# Side-chain swaps in a nanobody designed against SdhE

The starting design is a nanobody (VHH) modelled against the FAD assembly factor SdhE from Gammaproteobacteria. Structures and changes in binding are computed predictions, and none has been checked by measurement.

Target: MHSEPETRNSKLRQLRWRCRRGMLELDILLEGFLQHGYEALDGGQRADFERLLALPDQELLEYLLGTRTSTEGSLAHVIACIRNTSVF

Starting design: QVQLVESGGGLVRPGGSLRLSCAASGSDGIILLMGWYRQAPGKQRELVARITLSGTIEYADSVKGRFTISRDNAKNAVYLQMNSLKPEDTAVYYCNAIILGNYVREYWGQGTQVTVSS

Numbering runs sequentially along each chain, not by an antibody scheme, and residues are the binder's unless marked as the target's. CDR1 rests on target helices, with I30 against target I28 and L32 against target E25, L29 and L65. CDR2 hydrogen-bonds to target E25. CDR3 covers target L29, L65 and V87 and makes backbone hydrogen bonds with target R83 and S86. Each candidate is built from the incumbent, the best design so far, and compared with it.

(1) L53I alters a CDR2 leucine that packs against target L24 and E25 and bonds to E25 through its backbone. The candidate is inferior by the score and is dropped. I53 keeps both packing contacts but loses the hydrogen bond; T52 now packs against target E25, while L32 no longer does. Branching next to the backbone may shift the loop.

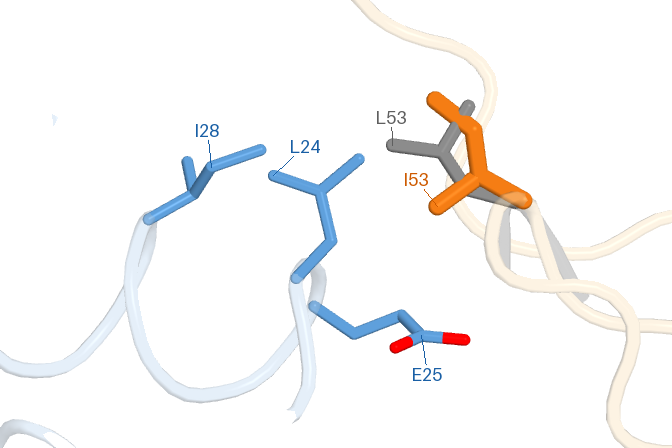
L53I beside target L24, E25 and I28, with the old side chain gray, the new one orange and target residues blue. In every panel, a dashed line is a polar contact in that particular model; the text goes by what most predictions agree on, which may be fewer bonds.

(2) Y103S replaces a CDR3 tyrosine lying against target N84. By the score this candidate is superior, and it becomes the incumbent. Serine still touches target N84, so the contacts do not explain the gain. The bulky ring may be a burden beside this polar residue.

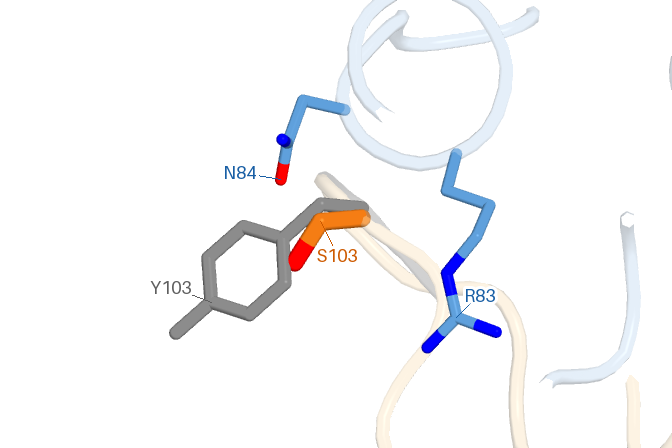
Y103S with target R83 and N84.

(3) T56Y changes a CDR2 threonine with no steady target contact. The score is essentially level, and T56 stays. Tyrosine finds no lasting partner either, which suggests the position lies outside the interface.

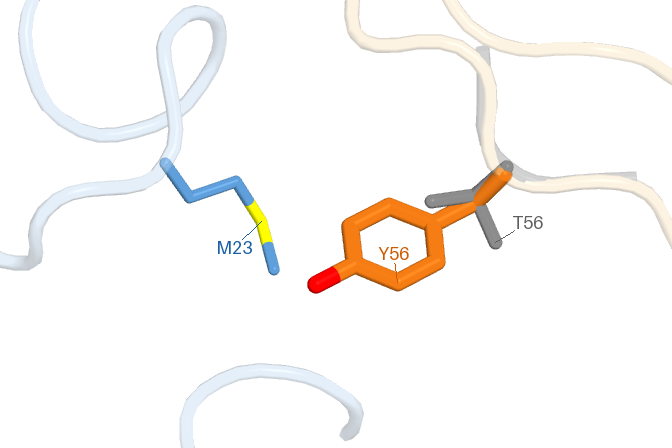
T56Y with target M23.

(4) L53P/V104M changes the leucine on target L24 and E25 together with a CDR3 valine that packs against target L65 and R83 and pairs its backbone with R83. The candidate is far inferior and is discarded. P53 touches only target E25, M104 touches target L29 and R83, and both backbone bonds disappear. I98 also leaves target L65, and S103 leaves target N84. Proline has no amide hydrogen to donate and methionine is longer than valine, so either could be responsible.

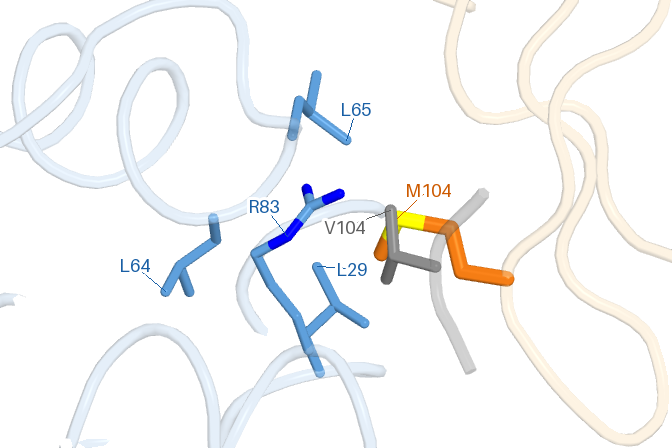
V104M with target L29, L64, L65 and R83.

(5) S54A removes the hydroxyl of a CDR2 serine that bonds to target E25 through both side chain and backbone. The score barely separates the designs, so S54 remains. Alanine keeps the backbone bond, apparently the more important of the two.

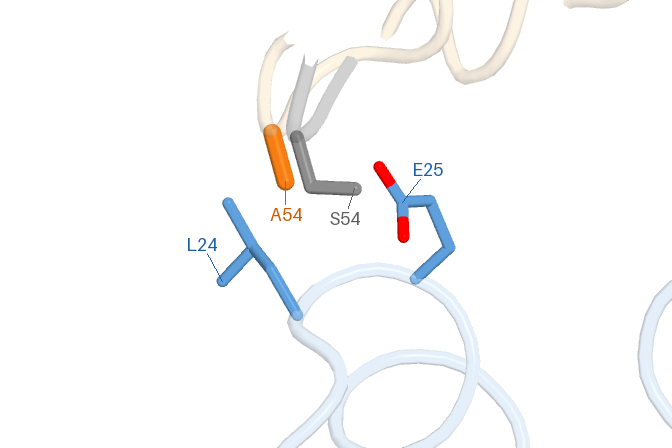
S54A with target L24 and E25.

(6) T52S/S103G trims the CDR2 threonine that hydrogen-bonds to target E25 and the serine on target N84. By the score the pair is far inferior, and neither swap is kept. The complex can no longer be modelled with confidence, and this candidate alone cannot show which swap is at fault.

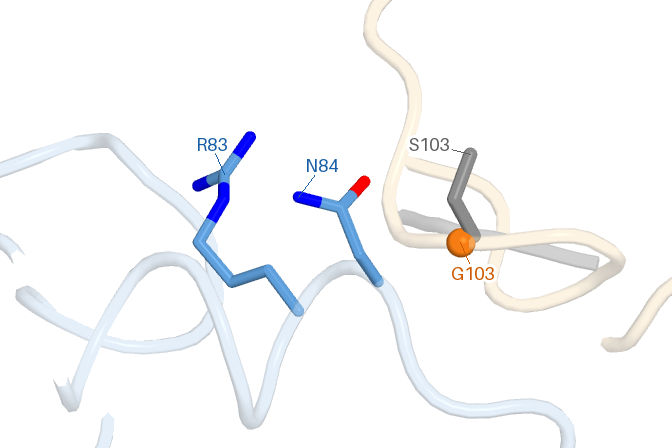
S103G, laid onto the earlier design's pose, with target R83 and N84.

(7) V104T puts a hydroxyl in place of one methyl of the valine contacting target L65 and R83. The result is far inferior, and V104 stays. No reliable binding mode emerges. Because the two side chains have nearly the same shape, the likely cost is a polar group in a nonpolar contact.

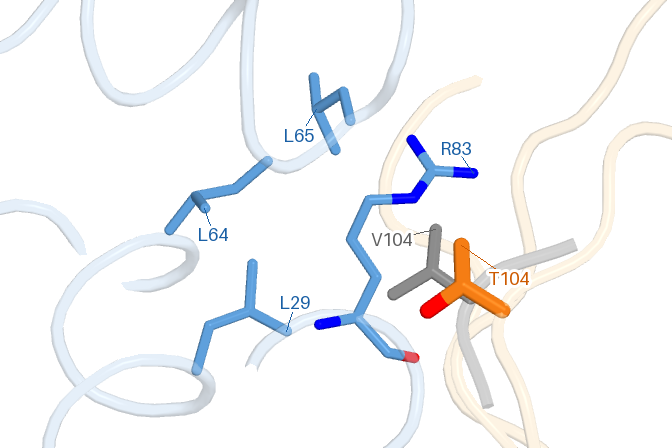
V104T, laid onto the earlier design's pose, with target L29, L64, L65 and R83.

(8) L32K/R50Y replaces the CDR1 leucine on target E25, L29 and L65, and a CDR2 arginine resting on target T67. The score rates it far inferior, leaving the incumbent in place. Its placement on the target is uncertain. A charge among leucines is a plausible cause, but the two swaps are confounded.

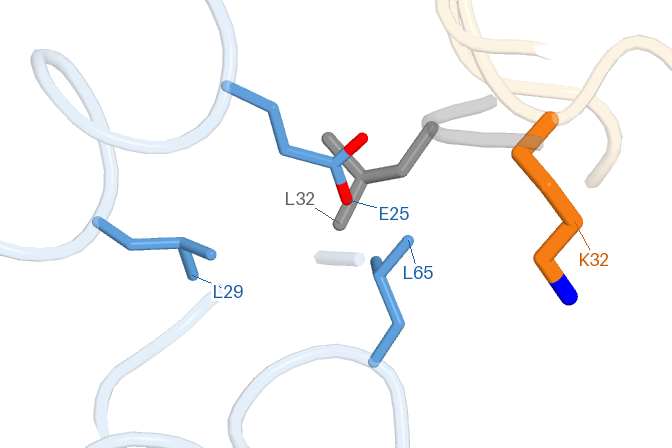
L32K with target E25, L29 and L65.

(9) L32K now comes alone, at the leucine spanning target E25, L29 and L65. It too is far inferior and is dropped, again without a dependable pose. This swap is therefore enough to cause such a loss, and the effect of R50Y remains unknown. Any pairing with target E25 probably cannot repay burying a charge against two leucines.

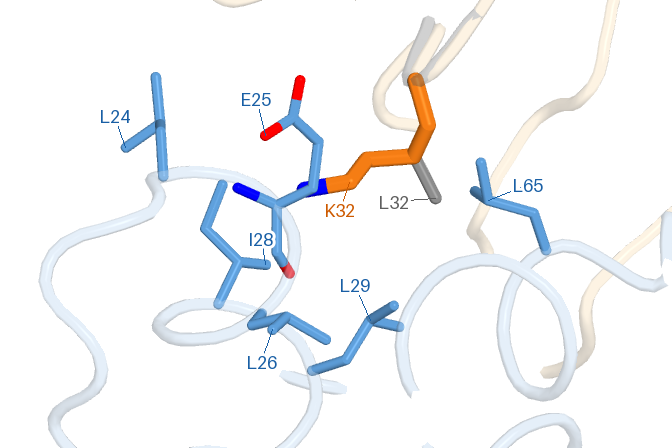
L32K, laid onto the earlier design's pose, with target L24, E25, L26, I28, L29 and L65.

(10) S103G by itself removes the side chain touching target N84. It is about equal by the score, and serine is retained. Glycine only grazes target residues R83 to S86, while G101 gains a backbone bond with target V87. The position seems to need little side chain, which directs suspicion in candidate 6 toward T52S.

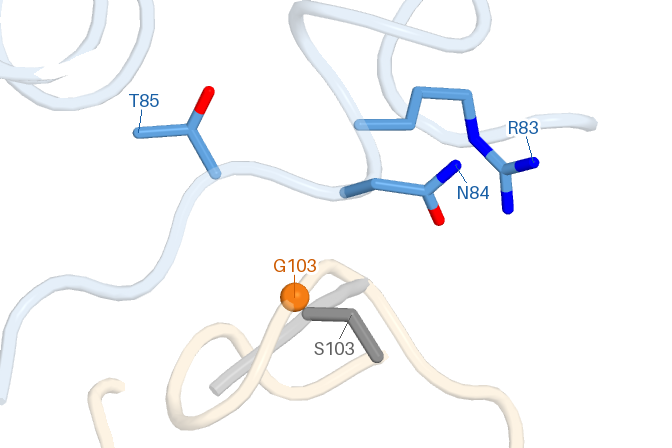
S103G with target R83, N84 and T85.

(11) I98L moves the branch point of a CDR3 side chain packed against target L65. Far inferior by the score, the candidate is set aside. Leucine still touches target L65, so the contacts leave the loss unexplained. Isoleucine's shape may fit more closely or support the loop.

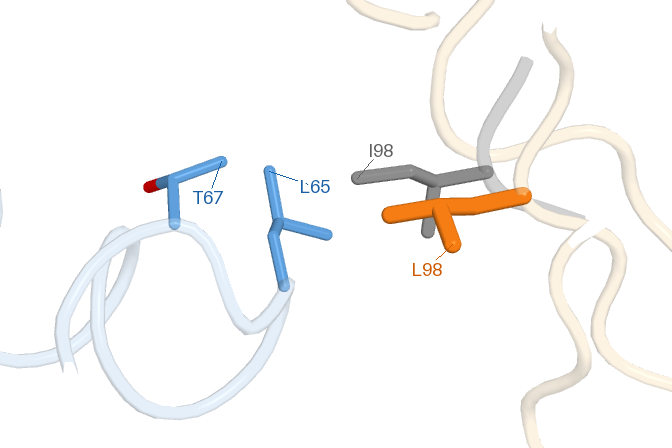
I98L with target L65 and T67.

(12) L32W places a large aromatic ring where leucine meets target E25, L29 and L65. The outcome is far inferior, and L32 stays. The model finds no convincing arrangement. Together with the lysine result, this suggests a site that limits size as well as charge.

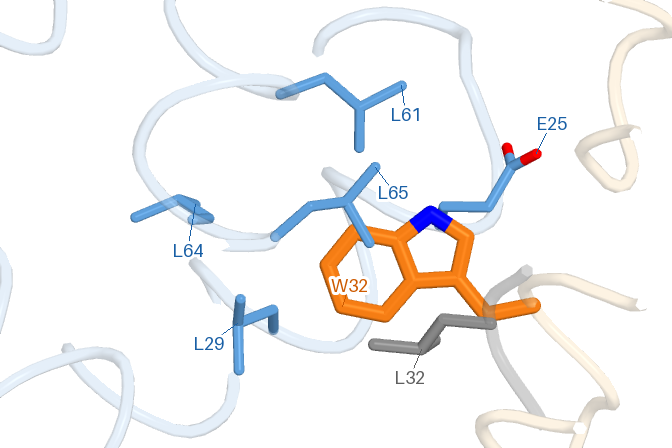
L32W with target E25, L29, L61, L64 and L65.

(13) T52S alone takes a methyl from the threonine hydrogen-bonded to target E25. The score marks it far inferior, and it is discarded. The pose becomes unreliable, so this swap suffices to account for candidate 6. Serine still offers a hydroxyl, implying that threonine's nonpolar bulk matters.

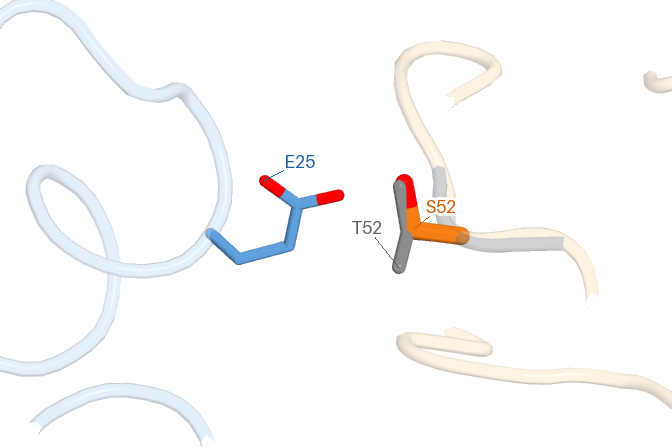
T52S, laid onto the earlier design's pose, with target E25.

(14) L33Q/T52L changes a CDR1 leucine lying on target L65 and the threonine bonded to target E25. This candidate is superior by the score, and both swaps enter the incumbent. Q33 only brushes target L65, while L52 packs against target E25 in place of the hydrogen bond. A benefit from nonpolar bulk at 52 would agree with the serine result, but neither swap can be credited separately.

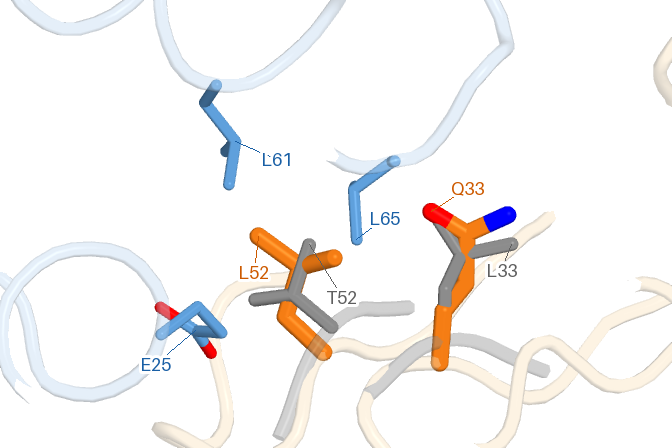
L33Q/T52L with target E25, L61 and L65.

(15) D28F/L52N alters a CDR1 aspartate without steady target contact and the leucine now against target E25. The score finds the pair inferior, so the incumbent stands. F28 makes no lasting contact, whereas N52 both packs against target E25 and hydrogen-bonds to it. Regaining that bond does not ensure a gain. Lost nonpolar character may be the reason, although D28F could contribute.

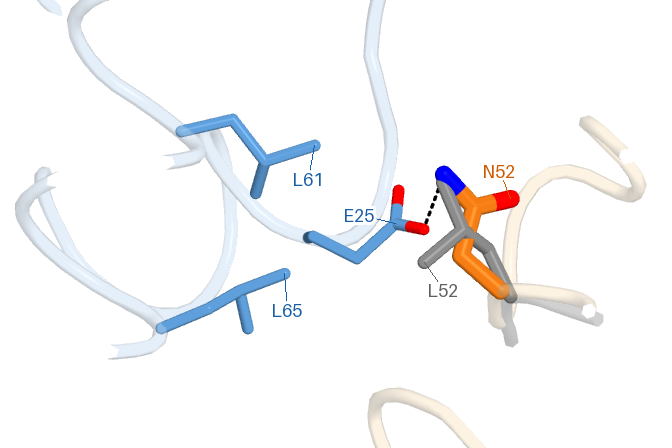
L52N with target E25, L61 and L65.

(16) L32W is applied to the newer incumbent, in which L32 touches target L29 and L65. Once more it is far inferior and is dropped. No trustworthy pose results, so the nearby swaps at 33 and 52 have apparently made no room for the ring.

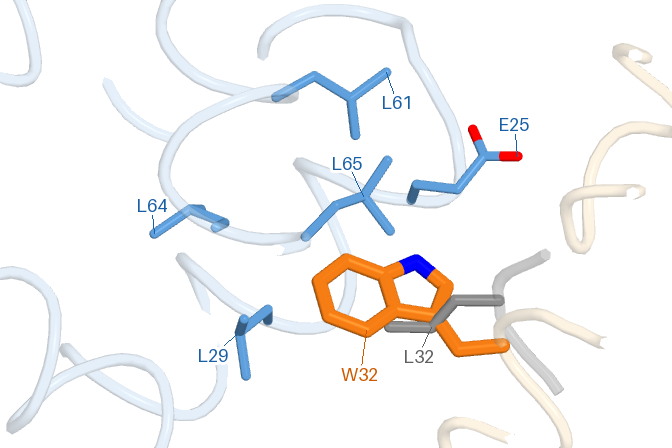
L32W with target E25, L29, L61, L64 and L65.

(17) L100V shortens the CDR3 leucine packed against target L29 and V87. The score rates it superior, making it the new incumbent. Valine keeps both contacts. G101 gains a backbone bond with target V87, N102 adds a hydrogen bond to target S86, and L32 regains target E25, while I30 loses contact with target F88. The smaller side chain may let CDR3 settle closer to the target's terminal loop.

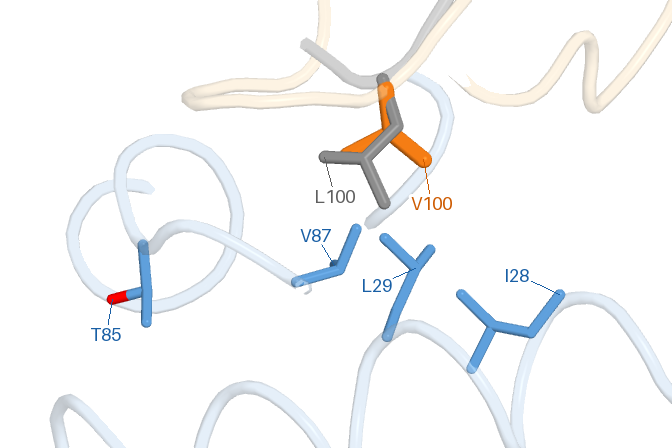
L100V with target I28, L29, T85 and V87.

(18) D28N neutralizes an aspartate that only skims target F88. There is no clear difference by the score, and D28 stays. Asparagine makes the same marginal contact, so charge here appears to matter little.

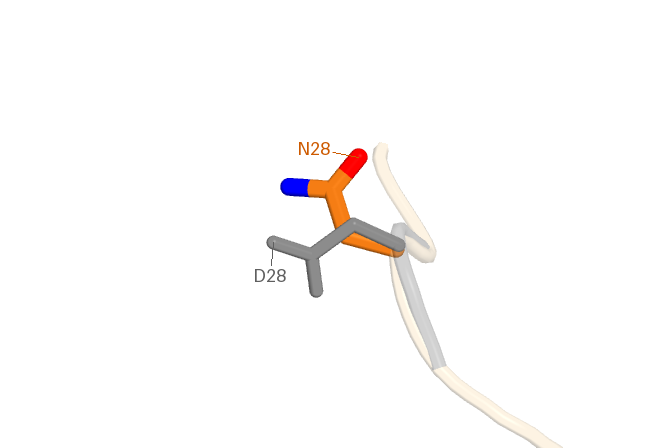
D28N, with no target residue near enough to be drawn.

(19) S103N gives an amide to the position resting on target N84. The candidate is roughly tied with the incumbent, which keeps S103. Asparagine preserves the contact without adding a hydrogen bond, consistent with a position that accepts several small residues.

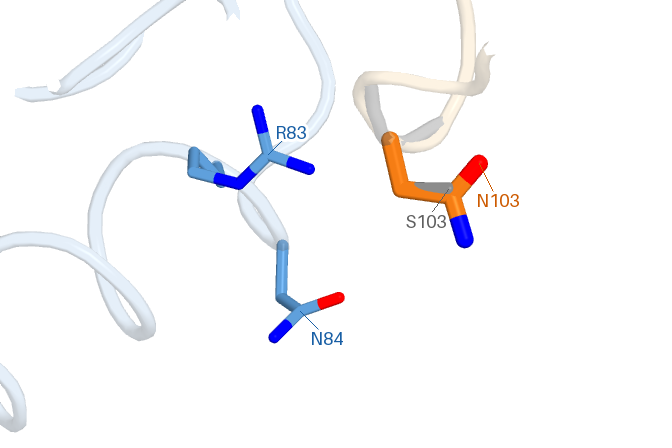
S103N with target R83 and N84.

The best design overall is candidate 17, carrying L33Q/T52L/L100V/Y103S. It is far superior to the starting design by the score, and its interface is predicted with confidence.

Final design: QVQLVESGGGLVRPGGSLRLSCAASGSDGIILQMGWYRQAPGKQRELVARILLSGTIEYADSVKGRFTISRDNAKNAVYLQMNSLKPEDTAVYYCNAIIVGNSVREYWGQGTQVTVSS

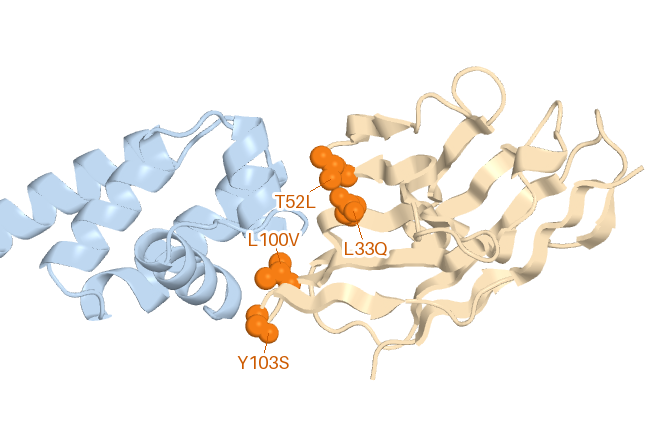
The final complex, with the target pale blue, the binder pale orange and side chains that differ from the start as orange spheres.

The predictions favor closely fitted aliphatic side chains over the surface formed by target L29, L65 and V87: leucine at 32, isoleucine at 98, and valine at 100 and 104. Around target E25 they favor leucine at 53, backbone hydrogen bonds from 53 and 54, and leucine at 52, tested only alongside Q33. Along target R83 to V87, the modelled interface relies largely on CDR3 backbone bonds, with a small residue preferred to tyrosine at 103. The side chains at 54 and 56 tolerate the swaps tried, as does neutralizing D28. The predictions argue against charge or a large ring at 32, a hydroxyl at 104, serine at 52, and even the exchange of leucine and isoleucine at 53 or 98.